# Fitting a minibinder to a MerR-type helix-turn-helix protein

The surface this binder covers is formed mainly by two helices of an HTH MerR-type domain-containing protein from Acrocarpospora pleiomorpha. It is largely nonpolar, lined with leucine, valine, phenylalanine, isoleucine and alanine, with a few charged side chains and some exposed backbone around it. All the structures and binding effects described here come from computation, and none has been measured.

Target sequence: MSGAAEVVGWTIEEAAALLDPPMTAEEIRALVLVFALHPTGHRRGGRGRPAPTYDQAELLRAHAAAVTIRAGHPLVPAPRIDPIS

Starting binder, 92 residues: QGFSPKAIIALKRVFLALANGNYEEALEALKEFLKEEDEEAYEEIVEEMKEYREIFSKDRSGMKRFLKKIAKKSKKNPELEKILKFFISLLQ

One target helix contributes E27, A30, L31, L33, V34 and F35, and the other contributes A65, A66, I69 and R70. The binder lays its first and fifth helices against them and reaches in from its fourth with R60. Each variant is built on the current lead, the best design up to that point, and compared with it. The starting binder is the first lead.

1. The first change is L90V, in the binder's fifth helix, where the leucine rests against target I69 and R70. Computed binding goes down, and the change is dropped. The variant has no reliable bound structure, so its contacts cannot be read. Valine is still nonpolar, but it is a carbon shorter and branches next to the backbone, so it probably fits this spot less well and may also be less comfortable in a helix.

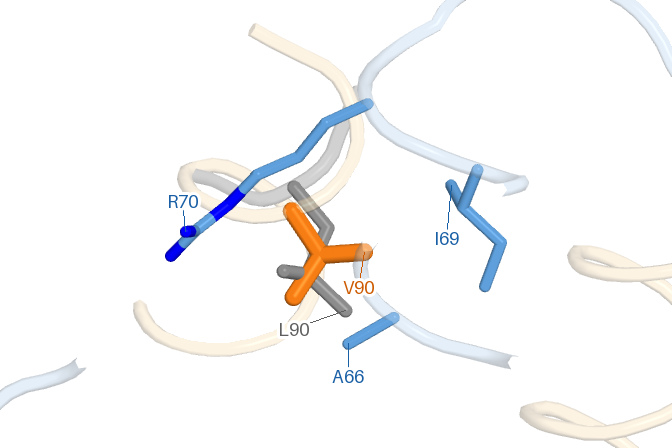
L90V beside target A66, I69 and R70, with the old side chain in gray, the new one in orange and target residues in blue. Only one of the repeated predictions is pictured each time, with dashes for its possible hydrogen bonds; a bond that most other predictions lack is treated as absent in the text.

2. This variant combines L18I, I83T and L90T. In the current lead, binder L18 touches target I69, I83 touches target L33, and L90 lies against target I69 and R70. Predicted affinity is far lower, and none of the changes is kept. The model cannot place this binder with confidence. All three new residues branch next to the backbone, and the threonines bring hydroxyl groups to nonpolar contacts. Either feature could hurt, and the loss cannot be assigned to one position.

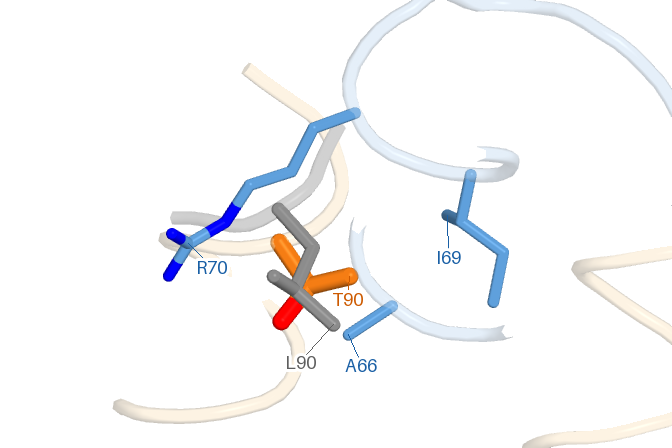
L90T, shown with target A66, I69 and R70.

3. K12I replaces a lysine in the binder's first helix that lies against target F35. The variant comes out far behind in the prediction and is set aside. No dependable binding geometry emerges, so the explanation is tentative. Lysine has a long, flexible hydrocarbon stem that can lie along an aromatic ring while its charged tip stays in water. Isoleucine is more hydrophobic overall, but may be too short and stiff to do the same.

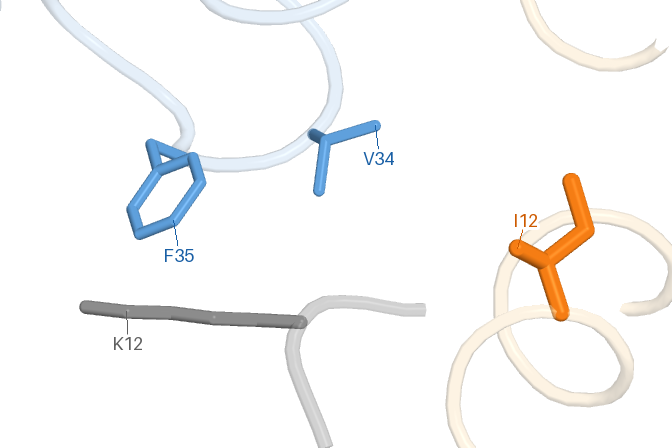
K12I near target V34 and F35, with the variant overlaid on the earlier design's pose.

4. Next come F15N, N20I and L90E together. Binder F15 sits in the middle of the interface, touching target L31, V34, F35, A65, A66 and I69. Binder N20 only grazes target P74, and L90 meets target I69 and R70. The combination is predicted to destabilize the complex severely, so the lead stands. How this variant would dock is uncertain. A small amide at 15 and a carboxylate at 90 would both be costly to bury against nonpolar groups, which makes them the likelier causes, though the three effects cannot be separated.

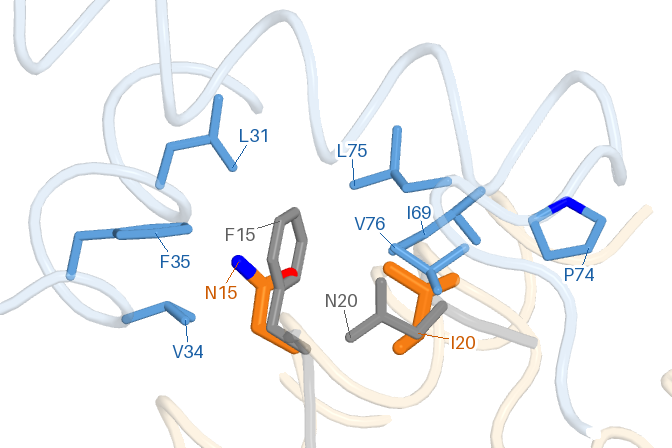
F15N and N20I overlaid on the earlier design's pose, with target residues including V34, F35, I69 and P74.

5. F15M changes that same central phenylalanine, which bridges the two target helices, and leaves everything else alone. Computed binding goes up sharply, and this variant becomes the current lead. The methionine keeps the contacts with target V34, F35, A65, A66 and I69 and gives up the one with L31. Since it gains no new partner, the contacts alone do not explain the improvement. Plausibly a slim, flexible, nonpolar chain settles between the helices more easily than a rigid ring.

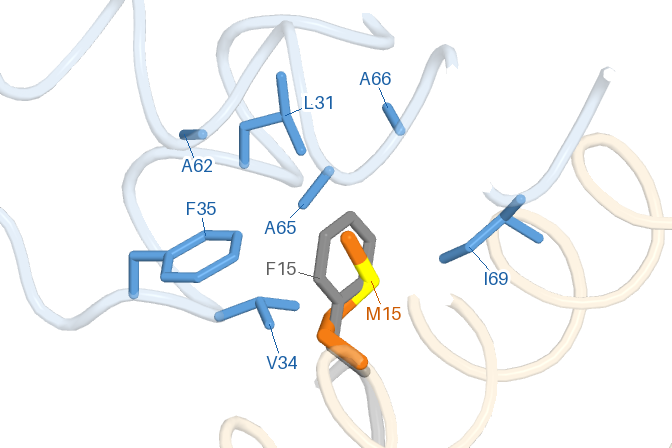
F15M among target L31, V34, F35, A65, A66 and I69.

6. This variant adds I8Q, L11V and E79L to the M15 design. Binder I8 brushes target V34 and A36, L11 packs against target V34, and E79 makes no lasting contact with the target. Predicted affinity is higher, and all three changes pass into the current lead. Q8 hydrogen-bonds to the backbone of target L33 and V34 and rests on A36, while the smaller V11 still reaches V34. L79 now covers target L33, which binder F3 no longer touches. An amide suits exposed backbone at the end of a helix, and one leucine suits another, but the gain belongs to the set as a whole.

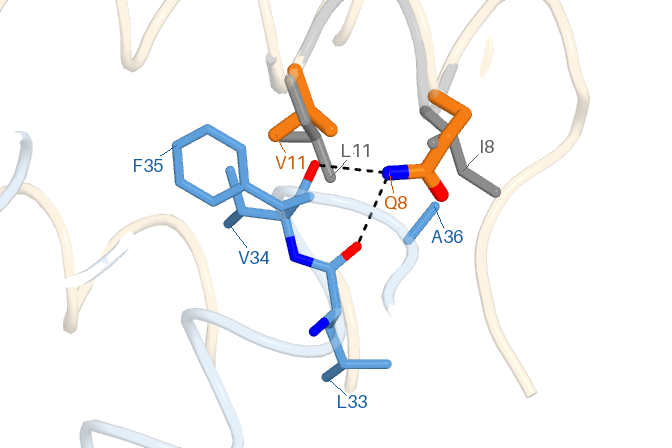
I8Q and L11V beside target L33, V34, F35 and A36.

7. R60I, F87I and S89H are tried together. Binder R60 hydrogen-bonds to the backbone of target I69 and R70, F87 leans on target V34, and S89 just reaches target E27. Computed binding drops steeply, and the changes are discarded. H89 forms a hydrogen bond with target E27, but neither new isoleucine holds a contact with the target. Binder M15 also loses target A65 and A66, and L90 loses target R70. Arginine is well suited to capping the backbone carbonyls at the end of a helix, and isoleucine cannot do that. Losing this cap, the ring at 87, or both may loosen the interface.

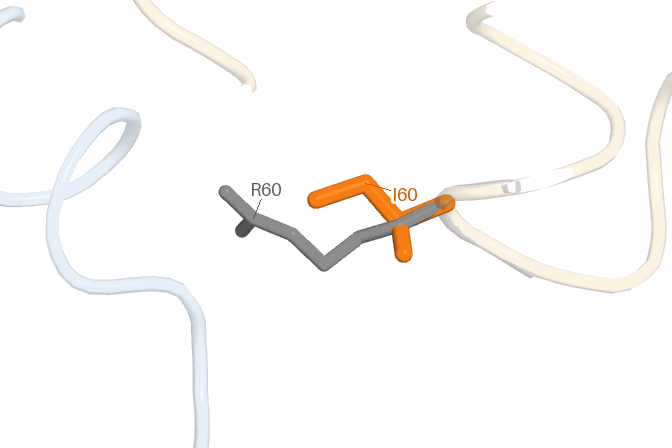
R60I, with the old binder overlaid on the new pose and no target residue near enough to draw.

8. The changes here are I9A, A41L and I83A. Binder I9 and A41 have no regular contact with the target, whereas I83 sits against target A30, L33 and V34. The variant comes out about level in the prediction and is not adopted. Positions 9 and 41 stay out of contact, and A83 only skims target V34. Binder Q8 loses its backbone hydrogen bonds, and M15 loses target A65. Meanwhile, binder F3 and K82 pick up target L33, and F86 picks up target V34, so neighboring side chains may be making up for the missing isoleucine.

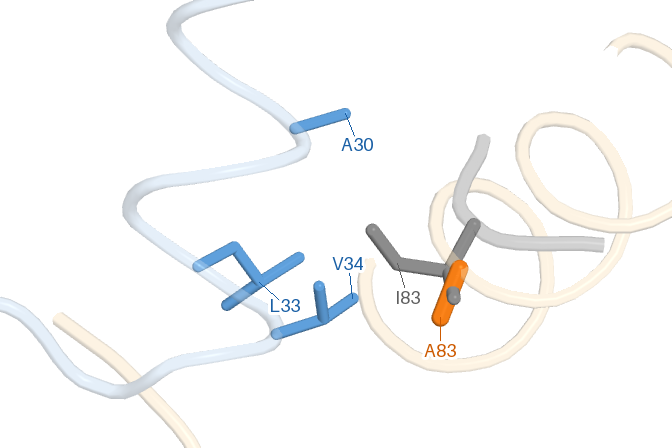
I83A facing target A30, L33 and V34.

9. E39R reverses a charge in the binder's third helix, at a residue with no steady partner on the target. Predicted affinity is essentially unchanged, and the lead keeps E39. The arginine finds no partner either, which probably explains why its charge matters so little.

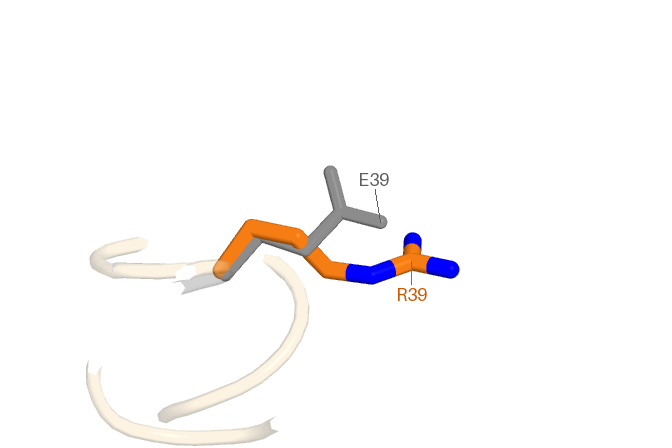
E39R, with the old binder overlaid on the new pose and no target residue close enough to show.

10. F86S alters the fifth-helix phenylalanine that spreads across target M23, E27, A30 and L31. It is predicted to destabilize the complex strongly and goes no further. The model finds no trustworthy placement for the variant. A small polar serine cannot cover the surface that the ring does, and because this is the only change, the result points to F86 as an anchor.

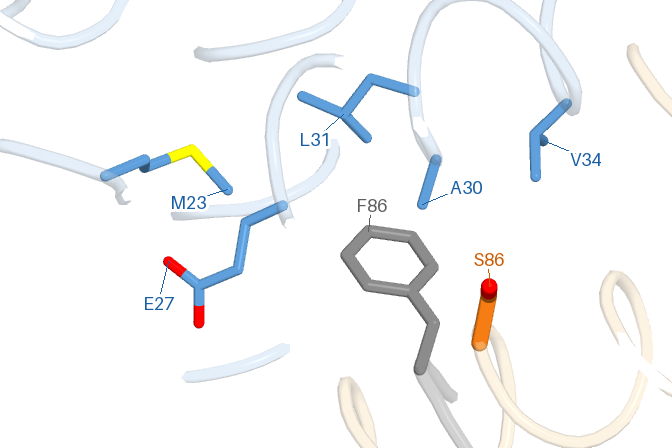
F86S with target M23, E27, A30, L31 and V34.

11. S74A removes a hydroxyl from the binder's fourth helix, at a position that does not engage the target. Computed binding holds about steady, so the lead is unchanged. The alanine also stays clear of the target. Alanine generally favors helices, but any such benefit does not show here.

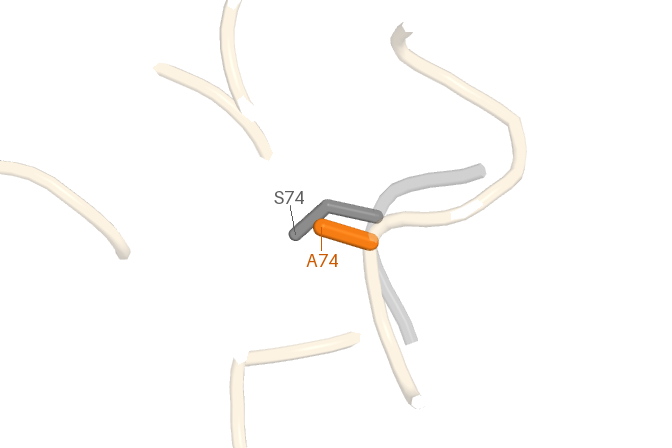
S74A, with no target residue near enough to be drawn.

12. L90Y puts an aromatic side chain in place of the leucine that, in the current lead, touches target A66, I69 and R70. This variant falls far behind in the prediction, and L90 stays. The tyrosine hydrogen-bonds to target E27 and R70 and packs against E27, A66 and R70, but it lets go of I69. Binder A19 also loses target I69, and F87 loses target V34. The larger ring seems to gain polar contacts at the expense of the nonpolar fit. Together with the valine result, this suggests a site that suits leucine's particular size and shape.

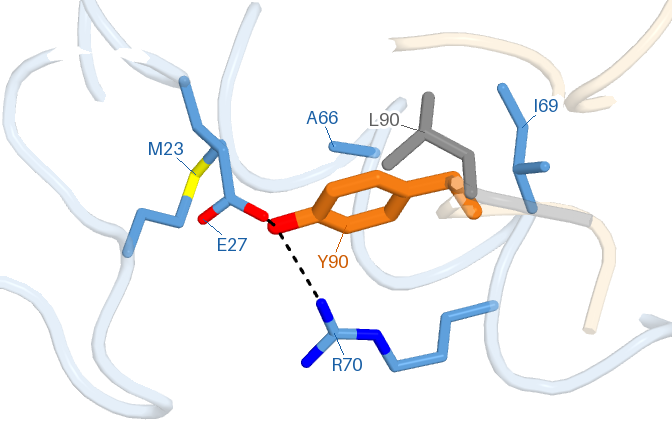
L90Y among target M23, E27, A66, I69 and R70.

13. I70V shortens a side chain in the binder's fourth helix that has no lasting contact with the target. The prediction barely moves, and the change is not carried forward. V70 is likewise out of contact, and the binder apparently tolerates the loss of a carbon there.

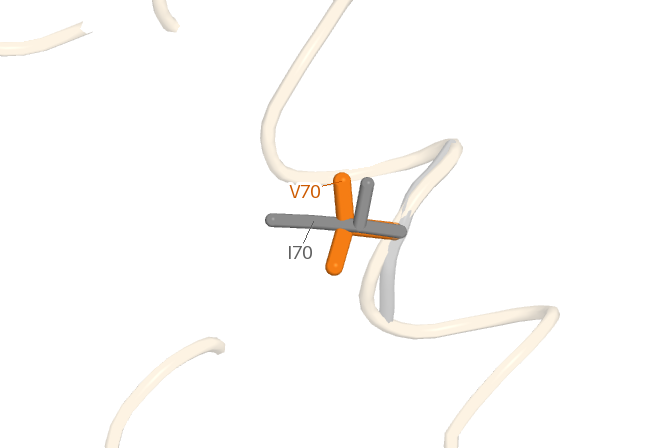
I70V, with the old binder overlaid on the new pose and no target residue within drawing range.

14. This variant brings together M49L, N77Q and S89K. Binder M49 and N77 do not engage the target, and S89 lightly touches target E27. Predicted affinity is much the same, so the lead is retained. L49 and Q77 remain out of contact. K89 lies along target E27 and forms a salt bridge with it, while binder F86 loses target M23. A salt bridge at the rim competes with water and may be worth little, or its benefit may be offset elsewhere in the variant.

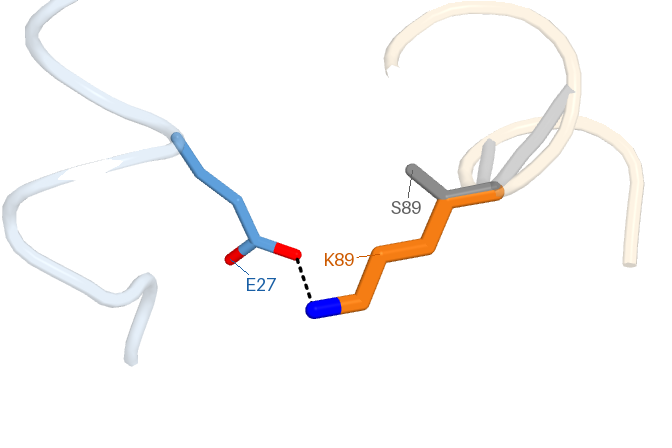
S89K next to target E27.

15. Q8E swaps an amide for a carboxylate at the binder residue that hydrogen-bonds to the backbone of target L33 and V34 and rests on A36. Computed binding shows no real change, and Q8 is kept. The glutamate still touches A36 but loses the hydrogen bonds, as expected for a group that cannot donate to backbone carbonyls. Those bonds therefore seem to contribute little, and they are unlikely to be the main source of the gain in variant 6.

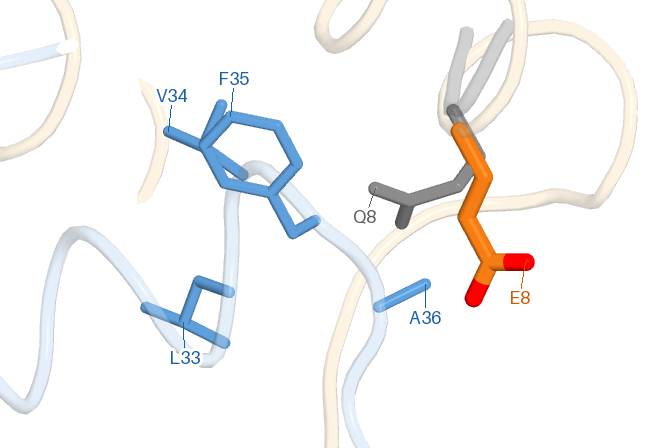
Q8E beside target L33, V34, F35 and A36.

16. A7G removes a methyl group from the binder's first helix, where the alanine makes no steady contact with the target. The variant roughly ties with the lead in the prediction and is not taken up. G7 makes no steady contact either, though binder F3 returns to target L33. Glycine can weaken a helix, but it may cost little this close to the helix's start.

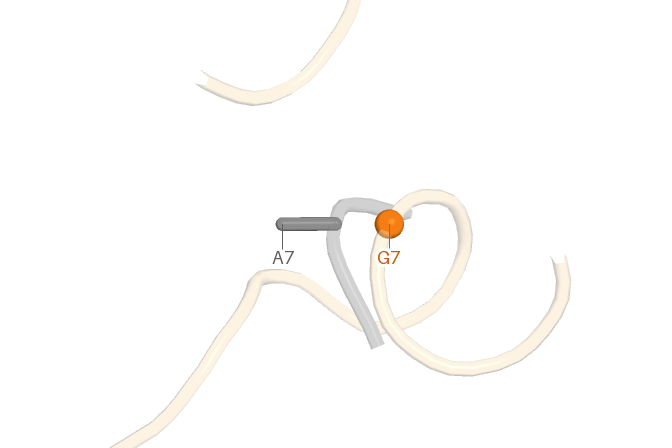
A7G, with no target residue close enough to appear.

The best design overall is variant 6, which differs from the start by I8Q, L11V, F15M and E79L. Its predicted affinity is far higher than that of the starting binder, and its interface is modelled with confidence.

Final binder: QGFSPKAQIAVKRVMLALANGNYEEALEALKEFLKEEDEEAYEEIVEEMKEYREIFSKDRSGMKRFLKKIAKKSKKNPLLEKILKFFISLLQ

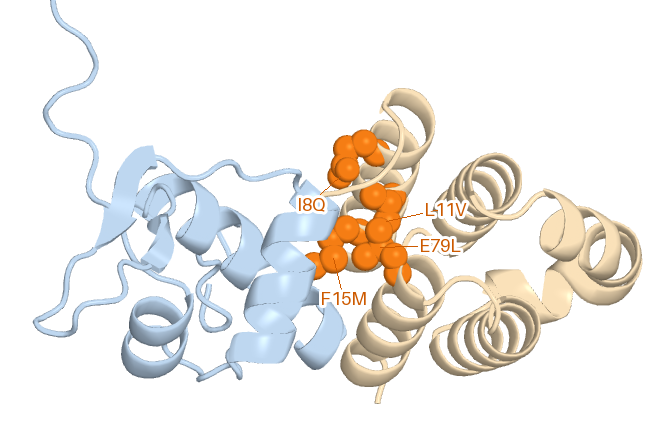
The whole final complex, with the target in pale blue, the binder in pale orange and the side chains that differ from the start as orange spheres.

For this target, the predictions favor a closely fitted nonpolar interface. The clearest preferences are a flexible methionine at binder position 15, between target V34, F35 and I69, a phenylalanine at 86 over target M23, E27, A30 and L31, and a leucine at 90 against target A66, I69 and R70. Beside target F35, they favor the long lysine at 12 over isoleucine. R60, at the target's backbone, and F87, on target V34, are also worth keeping, although they were only changed together and alongside S89H.

Around this core, binder L16 covers target F35, and L18, A19 and L91 surround target I69, though none of these was tested alone. Q8, V11 and L79 improve computed binding as a group. Position 83 appears to tolerate alanine, and the changes at 7, 39, 70 and 74, off the interface, make little predicted difference.

The predictions argue against a small polar residue at 86, against valine or tyrosine at 90, and, less directly, against burying polar groups at 15 or 90. They show little reward for hydrogen bonds or salt bridges at the rim from positions 8 and 89, and they disfavor trading the packing around target V34 and I69 for new polar contacts.